# Side-chain swaps in an antibody Fv against a DUF7054 domain-containing protein

The starting design was an antibody Fv modelled against a DUF7054 domain-containing protein.

Starting design: VH: EVQLVESGGGLVQPGGSLRLSCAASGFTYSNSLTNWVRQAPGKGLEWVGEIISSTYRDTTHYAESVKGRFTISRDDSKNSLYLQMNSLKTEDTAVYYCARIGFGTTPSGGVIYSFAPWGQGTTVTVSS VL: DIVMTQTPLSLSVTPGQPASISCKSSQSFDDSFDKAFLNWVLQKPGQSPQRLIYEISNRASGVPDRFSGSGSGTDFTLKISRVEAEDVGVYYCMQFITGTTFGQGTKLEIK

Target: MGGTVSTPQTDKFPLDTTESNDSLLRPSKLLLNVSIENTLGAIQVLMLPEDTVGQLVKVALMTYDKEKRRPLLKDTDPNRYQLHYSPFTLESLKVSEKLKNLGSRNFFLCSKPSSI

Co-folded model of the target and the binder:
Amino acid sequence: MGGTVSTPQTDKFPLDTTESNDSLLRPSKLLLNVSIENTLGAIQVLMLPEDTVGQLVKVALMTYDKEKRRPLLKDTDPNRYQLHYSPFTLESLKVSEKLKNLGSRNFFLCSKPSSI
Amino acid sequence: EVQLVESGGGLVQPGGSLRLSCAASGFTYSNSLTNWVRQAPGKGLEWVGEIISSTYRDTTHYAESVKGRFTISRDDSKNSLYLQMNSLKTEDTAVYYCARIGFGTTPSGGVIYSFAPWGQGTTVTVSS
Amino acid sequence: DIVMTQTPLSLSVTPGQPASISCKSSQSFDDSFDKAFLNWVLQKPGQSPQRLIYEISNRASGVPDRFSGSGSGTDFTLKISRVEAEDVGVYYCMQFITGTTFGQGTKLEIK
């Protein structure tokens, strides 16, 4: 779980930050699957590498509604939700994180827990 | 049934403009990718540009040979896509196709692609 | 830009014999994330292109099971187990991960 969440560079000297040079594909579009808690079937969305987790949450909820999926969600406010790599991960993904930095194309959307 | 119909081709002089249309019927996916693809006489298929359509925005990308001259747009009320071609050159002479893919899932969670059959294309001839 | 290179560019086959078409990309596909974006397209004489294989190896609706696709990384292959007369046309591999790129096409003819 967790995959490719950004690893900060800590060295003072420039490193070649590309895992490859010109040989590595750099996608211009991403096809992602989002499973929503207490629903059947994932939502499939096209996103851009520079989009954020927050944008993905919004798009997944909007797509669920636009596709007239059932059951109806009790709440469609994106601020009430958080995104994880799977139903079995405790840590939610940072809202500002860019999709290109993530190591997965499959995600789980659930309600935020009650605050402590 | 999903169908695509390209239209708007014709004869134009170099430097002229033309707008092509790609009308779709039966296409209901909220996320899609549409490519404009052209084929010059006796040649292979050449990508012109794409529109990536999502529930909240459209994003376009273009081949270097047409960037700055061609613009792709969408009109949801008519379920149509357009290719606006300006500053046309003789090398733009081709049959133009739109190729469209919708992305979605089944209720059971399986992934499906909705592939529109390619239309017959529309012919653009640029000559003096 | 990614380049898709097909070999051979022309293929003459006796009916009933197999055919194989290679497509090589100038940049590597990630097999976990990128396979959705690799297709094969057939253009029969005088017709519009039609999709033959999607997601590297899945046959489009109506495509006979004598067609198969495979590959990973930079190397992709389309095979026809027994060529029939209706298979004549030009075959293109196609990526649409970053922009869209077609191979040059492979013309299949019957001897």

All structures and binding effects described here were computed, and none was measured. Numbering runs sequentially along each chain rather than following an antibody scheme. Binder residues carry the prefix VH or VL, and unprefixed residues belong to the target.

VH lay across a target strand containing Gln44 to Leu46 and reached a helix bearing Val59, Met62 and Lys66. VL rested mainly on the loop from Leu25 to Lys29. Both chains gathered around Lys29, which formed a salt bridge with VH Glu50. In each round, a swap was compared with the best design so far, called the reference.

## Round 1: VL Gly99 to His

VL Gly99, in CDR-L3, only grazed Ser28 and Lys29. With histidine in its place, the binder's hold was predicted to stay about the same, and the starting design remained the reference.

The histidine hydrogen-bonded to both residues through its backbone, while VL Phe37 lost contact with Lys29. Backbone bonds need no particular side chain, which may be why the added ring brought no clear benefit.

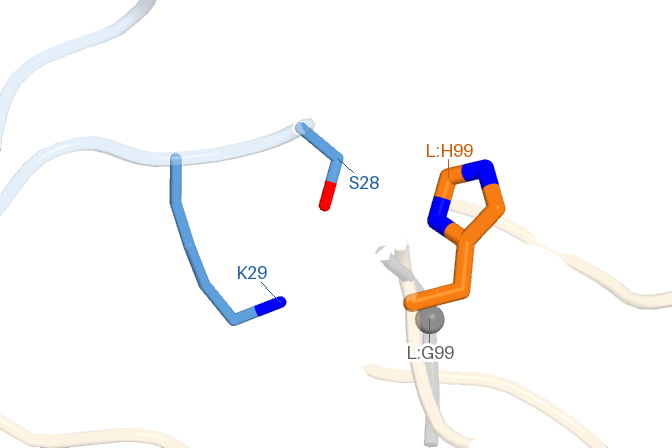
VL Gly99 to His beside Ser28 and Lys29, with the old residue in gray, the new in orange and target residues in blue. These views use one predicted model apiece and draw its polar contacts as dashes; the discussion ignores those that don't recur across predictions.

## Round 2: VH Thr105 to Ile

In CDR-H3, VH Thr105 lay against Ala42 and hydrogen-bonded to its backbone and to Arg69. Changing it to isoleucine had no net effect on predicted binding, and the swap was not kept.

Lacking a hydroxyl, isoleucine gave up those bonds and leaned on Arg69 instead. Nonpolar contact with the long arginine side chain may have offset the loss.

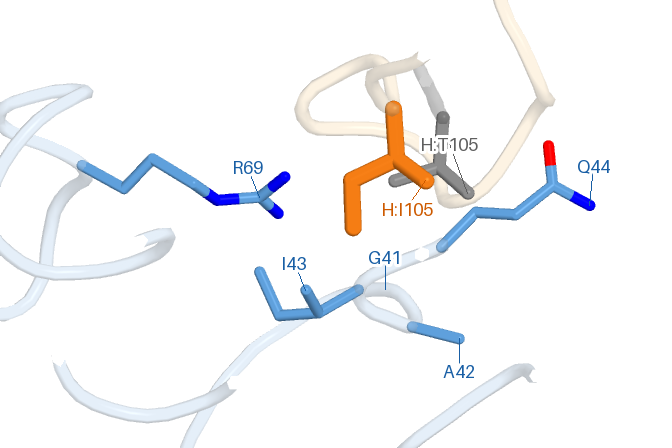
VH Thr105 to Ile, with Ala42, Gln44 and Arg69.

## Round 3: VH Thr55 to Pro

VH Thr55, in CDR-H2, touched Met62 on the target helix. The modelled interaction benefited from proline, and this variant became the reference.

Proline kept Met62 and also reached Lys66. Elsewhere, VH Tyr56 gained a hydrogen bond to Gln55 and VH Tyr113 met Leu31, although bonds from VH Asn31 to Leu46 and from VL Ile97 to Lys29 disappeared. Proline restricts backbone rotation, so it may have steadied the loop while offering the helix a compact nonpolar surface.

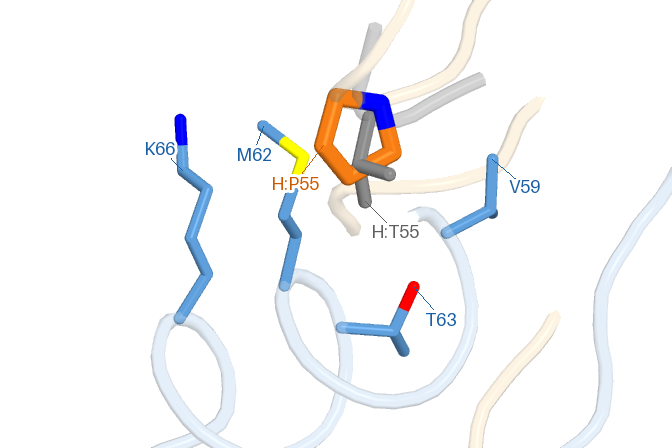
VH Thr55 to Pro, with Val59, Met62, Thr63 and Lys66.

## Round 4: VH Asn31 to Ala

VH Asn31, in CDR-H1, now rested on Val45 and hydrogen-bonded to Thr63. The alanine variant was predicted to perform far worse than the reference and was set aside.

Alanine made no lasting target contact, and the bond between VH Tyr56 and Gln55 also vanished. A methyl group, short and unable to hydrogen-bond, probably could not replace an amide that spanned strand and helix.

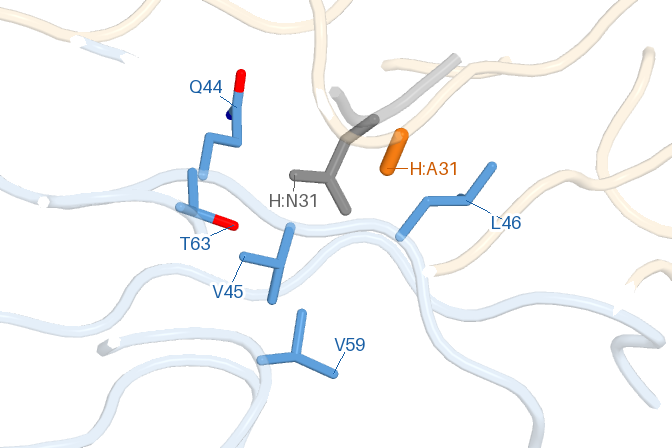
VH Asn31 to Ala, with Val45, Leu46 and Thr63.

## Round 5: VH Leu33 to Gln

VH Leu33, also in CDR-H1, lay against Lys29. With glutamine present, the binder's hold was predicted to loosen greatly, so leucine stayed.

The variant could not be placed reliably on the target, leaving its contacts unknown. One possibility is that the hydrocarbon stem of Lys29 needed a nonpolar neighbour, a role that a polar amide would fill poorly.

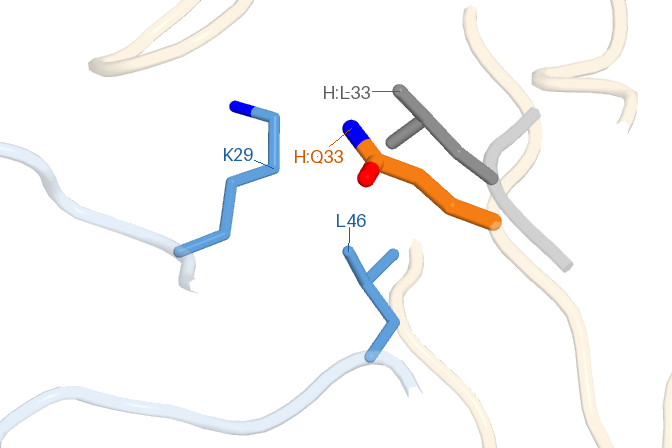
VH Leu33 to Gln, with the variant laid onto the earlier design's pose beside Lys29 and Leu46.

## Round 6: VH Pro55 to Ile

VH Pro55, which touched Met62 and Lys66, was changed to isoleucine. What followed was an impairment of predicted binding, and proline was retained.

Isoleucine kept Met62 but exchanged Lys66 for Val59. Among other shifts, VH Asn31 bonded to the Gln44 backbone instead of Thr63. Since both threonine and isoleucine trailed proline, the ring's shape or rigidity probably mattered more than hydrophobicity alone.

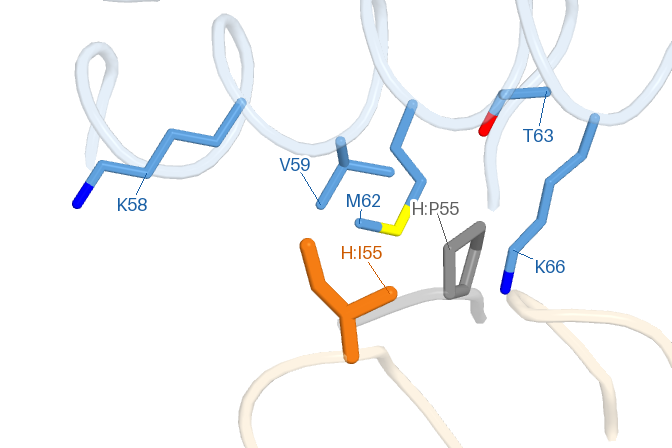
VH Pro55 to Ile, with Val59, Met62 and Lys66.

## Round 7: VH Arg57 to Gly

VH Arg57, in CDR-H2, lay along Leu48 and formed a salt bridge with Asp51. The computed interaction suffered severely with glycine, and the reference stood.

No dependable binding geometry emerged. Glycine removed both the positive charge and the long stem, so the likely cost was the salt bridge and the packing together, perhaps compounded by a more flexible loop.

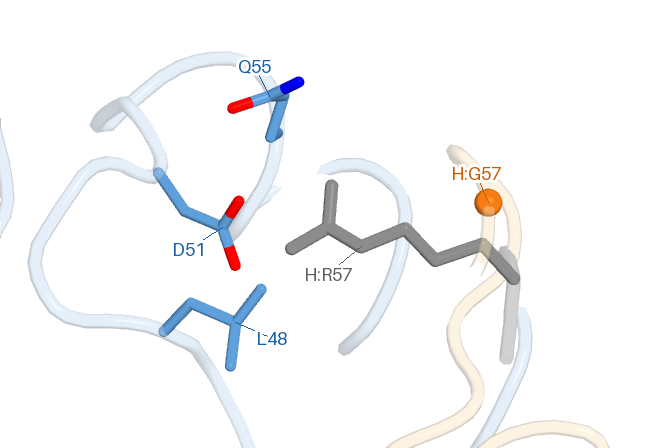
VH Arg57 to Gly, with Leu48, Asp51 and Gln55.

## Round 8: VH Ile52 to Leu

VH Ile52, in CDR-H2, contacted both Lys29 and Leu46. In the prediction, the leucine variant performed worse than the reference and was dropped.

Leucine held only Leu46. VL Gly99 also lost its backbone bond to Lys29, and VH Asn31 again traded Thr63 for Gln44. Because these side chains are isomers, the result suggested a matter of shape, with isoleucine's branch near the backbone fitting better beside Lys29.

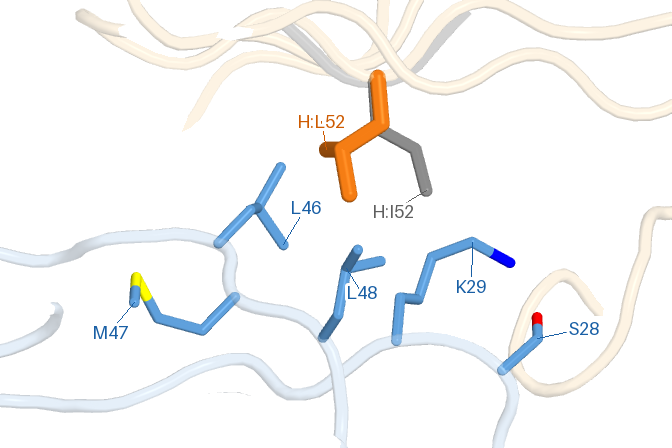
VH Ile52 to Leu, with Lys29, Leu46 and Leu48.

## Round 9: VL Phe96 to Met

VL Phe96, in CDR-L3, hydrogen-bonded to Lys29 through its backbone. With methionine there, the hold on the target was predicted to tighten, and the swap joined VH Pro55 in a new reference.

Methionine made the same backbone bond. VH Asn31 regained its bond to the Leu46 backbone, while VH Tyr56 lost its bond to Gln55. A flexible side chain may have let neighbouring loops settle, but the local contacts did not explain the gain.

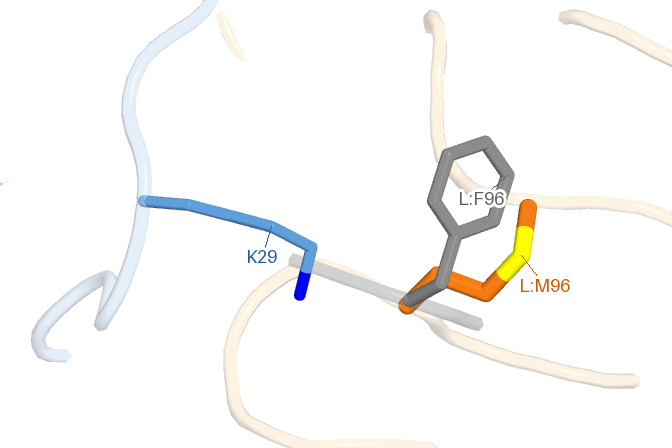
VL Phe96 to Met, with Lys29.

## Round 10: VH Ser32 to Arg

VH Ser32, in CDR-H1, only brushed Leu46. Changing it to arginine brought a large impairment in predicted binding, and serine was kept.

Arginine likewise scarcely reached Leu46, and VH Tyr56 and VH Thr105 even gained contacts, so the interface offered no direct explanation. A bulky, charged residue may have been hard to accommodate between VH Asn31 and VH Leu33.

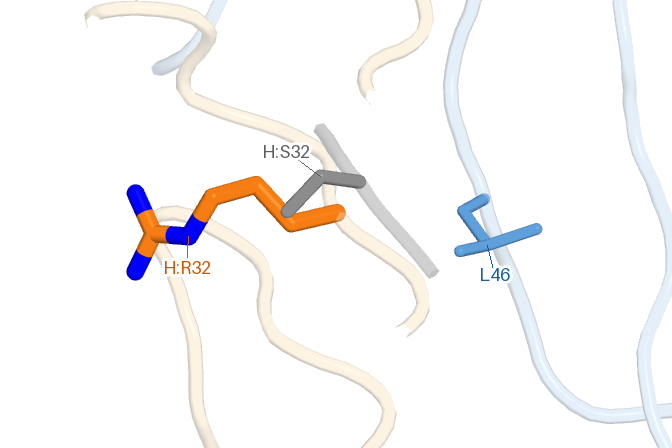
VH Ser32 to Arg, with Leu46.

## Round 11: VH Phe103 to Met

VH Phe103, in CDR-H3, covered the strand residues Leu31, Gln44 and Leu46. The modelled interaction suffered greatly with methionine, leaving the reference unchanged.

Methionine reached both leucines but not Gln44, and VH Asn31 lost its bond to Thr63. A broad, rigid ring probably filled this largely nonpolar patch better than a slender, flexible chain.

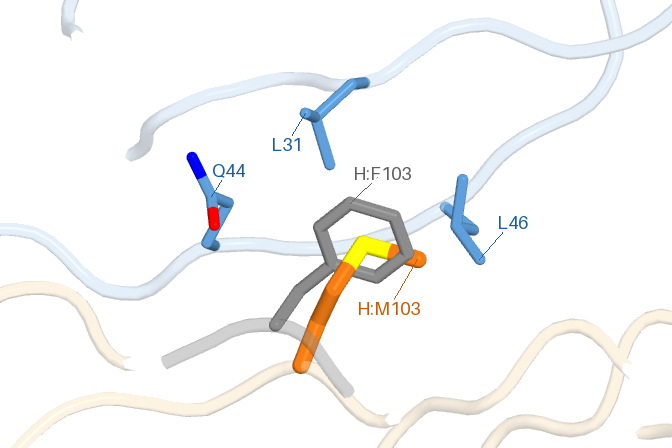
VH Phe103 to Met, with Leu31, Gln44 and Leu46.

## Round 12: VH Leu33 to Gln

VH Leu33 still touched Lys29 when the glutamine swap was repeated, this time alongside VL Met96. The variant was predicted to perform far worse than the reference and was discarded.

Its placement was again uncertain. The same outcome in both backgrounds supported the inference that this position favored a nonpolar side chain.

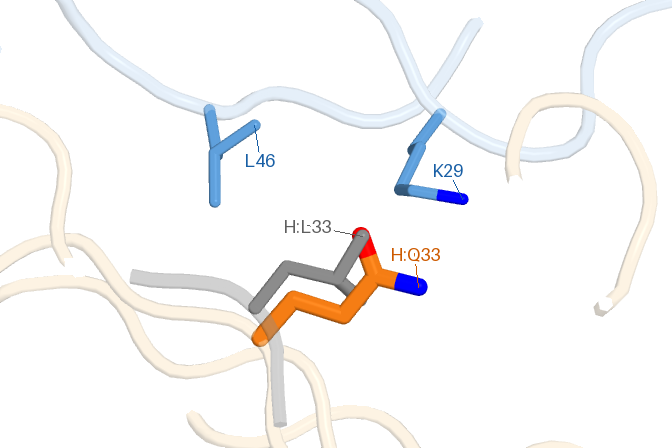
VH Leu33 to Gln, with Lys29 and Leu46.

## Round 13: VH Tyr29 to Trp

VH Tyr29, in CDR-H1, made only glancing contact with Glu67. With tryptophan present, the binder's hold was expected to loosen, and tyrosine remained.

Tryptophan found no stable partner on the target. VH Tyr56 lost contact with Lys58, while VL Phe37 gained Lys29 and Leu46. The penalty was presumably indirect, perhaps from the larger ring disturbing its own loop.

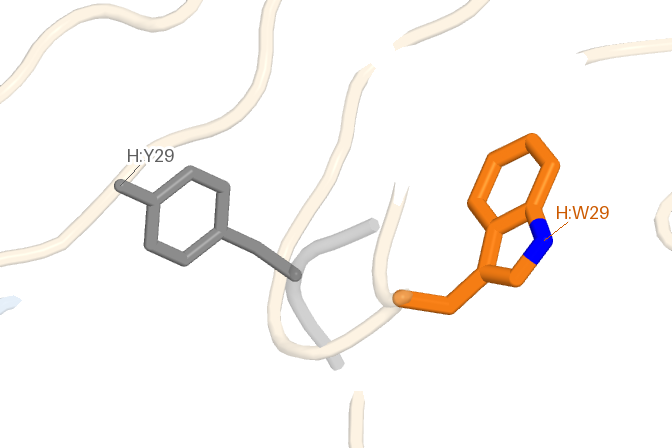
VH Tyr29 to Trp, with the old binder laid onto the new pose and no target residue close enough to draw.

## Round 14: VH Ser30 to His

VH Ser30, in CDR-H1, sat at the fringe of Thr63, Lys66 and Glu67. Replacing it with histidine impaired computed binding, so the swap was not carried forward.

Histidine pressed against Lys66, with no contacts gained or lost elsewhere. The cause of the decline was unclear, but the round showed that an added contact need not improve a design.

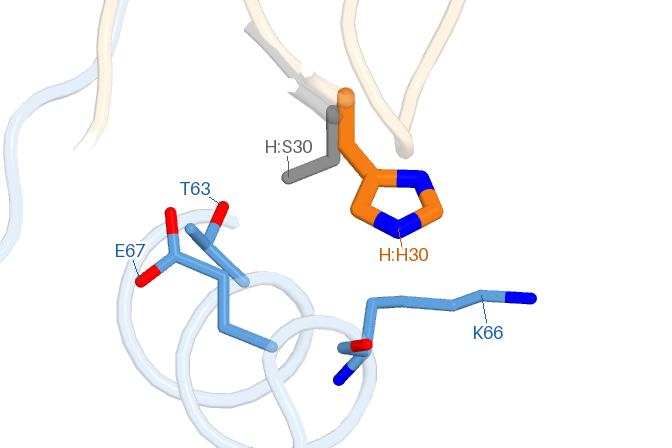
VH Ser30 to His, with Thr63, Lys66 and Glu67.

## Round 15: VL Phe33 to Val

VL Phe33, in CDR-L1, rested on the target loop residues Ser104 and Arg105. The predicted interaction suffered with valine, and the reference was retained.

Valine touched only Arg105. Some contacts formed elsewhere, but VH Asn31 lost its Leu46 bond and VH Arg57 left Leu48. An aromatic face can lie along an arginine, and the smaller valine probably covered this loop less well.

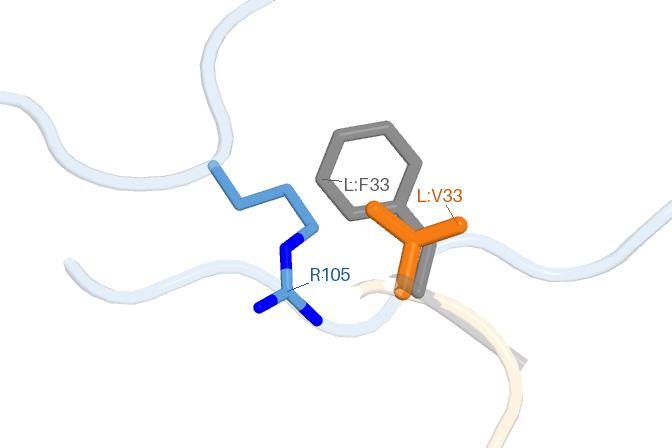
VL Phe33 to Val beside Arg105, with the old binder laid onto the new pose.

## Round 16: VH Ser54 to Asn

VH Ser54, in CDR-H2, hardly reached Leu46. The asparagine variant was predicted to perform far better than the reference and replaced it.

Asparagine hydrogen-bonded to the Leu46 backbone and nestled against Val59, while VL Ser28 gained contact with Leu24. The longer polar side chain apparently crossed a gap that serine could not, engaging strand and helix at once.

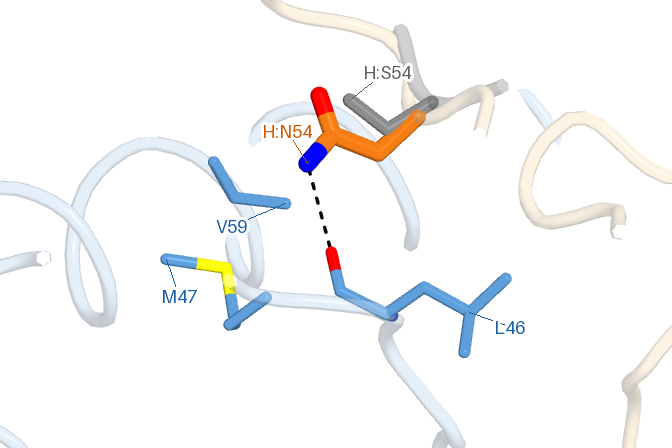
VH Ser54 to Asn, with Leu46, Met47 and Val59.

## Round 17: VH Asn31 to Ser

In this reference, VH Asn31 touched Val45 and hydrogen-bonded to Thr63 and the Leu46 backbone. With serine in its place, the modelled hold loosened, and asparagine was kept.

Serine lay against Leu46 and preserved that bond but lost Val45 and Thr63. New contacts between VH Ser30 and Glu67 evidently did not compensate. Like alanine, serine seemed too short to link strand and helix.

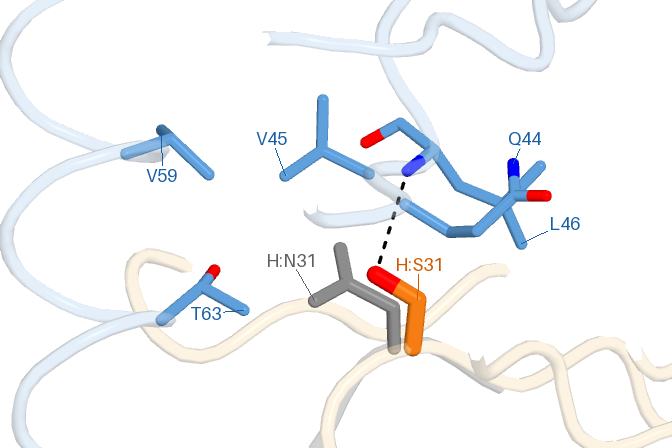
VH Asn31 to Ser, with Val45, Leu46 and Thr63.

## The design with VH Asn54, VH Pro55 and VL Met96

The best design in the series carried VH Ser54 to Asn, VH Thr55 to Pro and VL Phe96 to Met. It was predicted to bind far better than the starting design, and its interface was modelled with confidence.

Final design: VH: EVQLVESGGGLVQPGGSLRLSCAASGFTYSNSLTNWVRQAPGKGLEWVGEIISNPYRDTTHYAESVKGRFTISRDDSKNSLYLQMNSLKTEDTAVYYCARIGFGTTPSGGVIYSFAPWGQGTTVTVSS VL: DIVMTQTPLSLSVTPGQPASISCKSSQSFDDSFDKAFLNWVLQKPGQSPQRLIYEISNRASGVPDRFSGSGSGTDFTLKISRVEAEDVGVYYCMQMITGTTFGQGTKLEIK

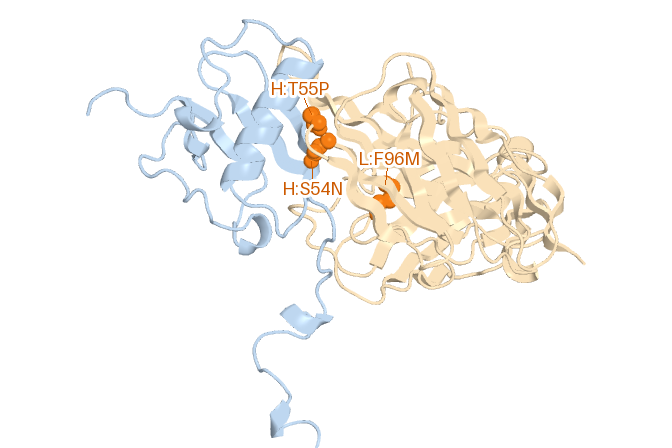
The whole final complex, with the target in pale blue, the binder in pale orange and the side chains that differ from the start as orange spheres.

## What this target wants from a binder

The predictions favored a binder that engaged the Leu46 strand and the neighbouring helix together. Asparagine at VH 31 and VH 54 supplied the reach and the hydrogen bonds, and proline at VH 55 suited the helix surface around Met62.

Around Lys29, Leu31 and Leu46, they favored nonpolar side chains of particular shapes: VH Leu33, the beta-branched VH Ile52 and the aromatic VH Phe103. VH Arg57 complemented Asp51, and VH Glu50 paired with Lys29, although no swap tested that glutamate. In VL, phenylalanine was preferred at position 33 beside Arg105 and methionine at position 96, while CDR-L3 held Ser28 and Lys29 largely through its backbone.

VL 99 tolerated histidine and VH 105 tolerated isoleucine. The predictions argued against adding bulk at VH 29, VH 30 or VH 32, shortening VH Asn31, stripping the side chain from VH Arg57, making VH Leu33 polar, or treating hydrophobic residues as interchangeable.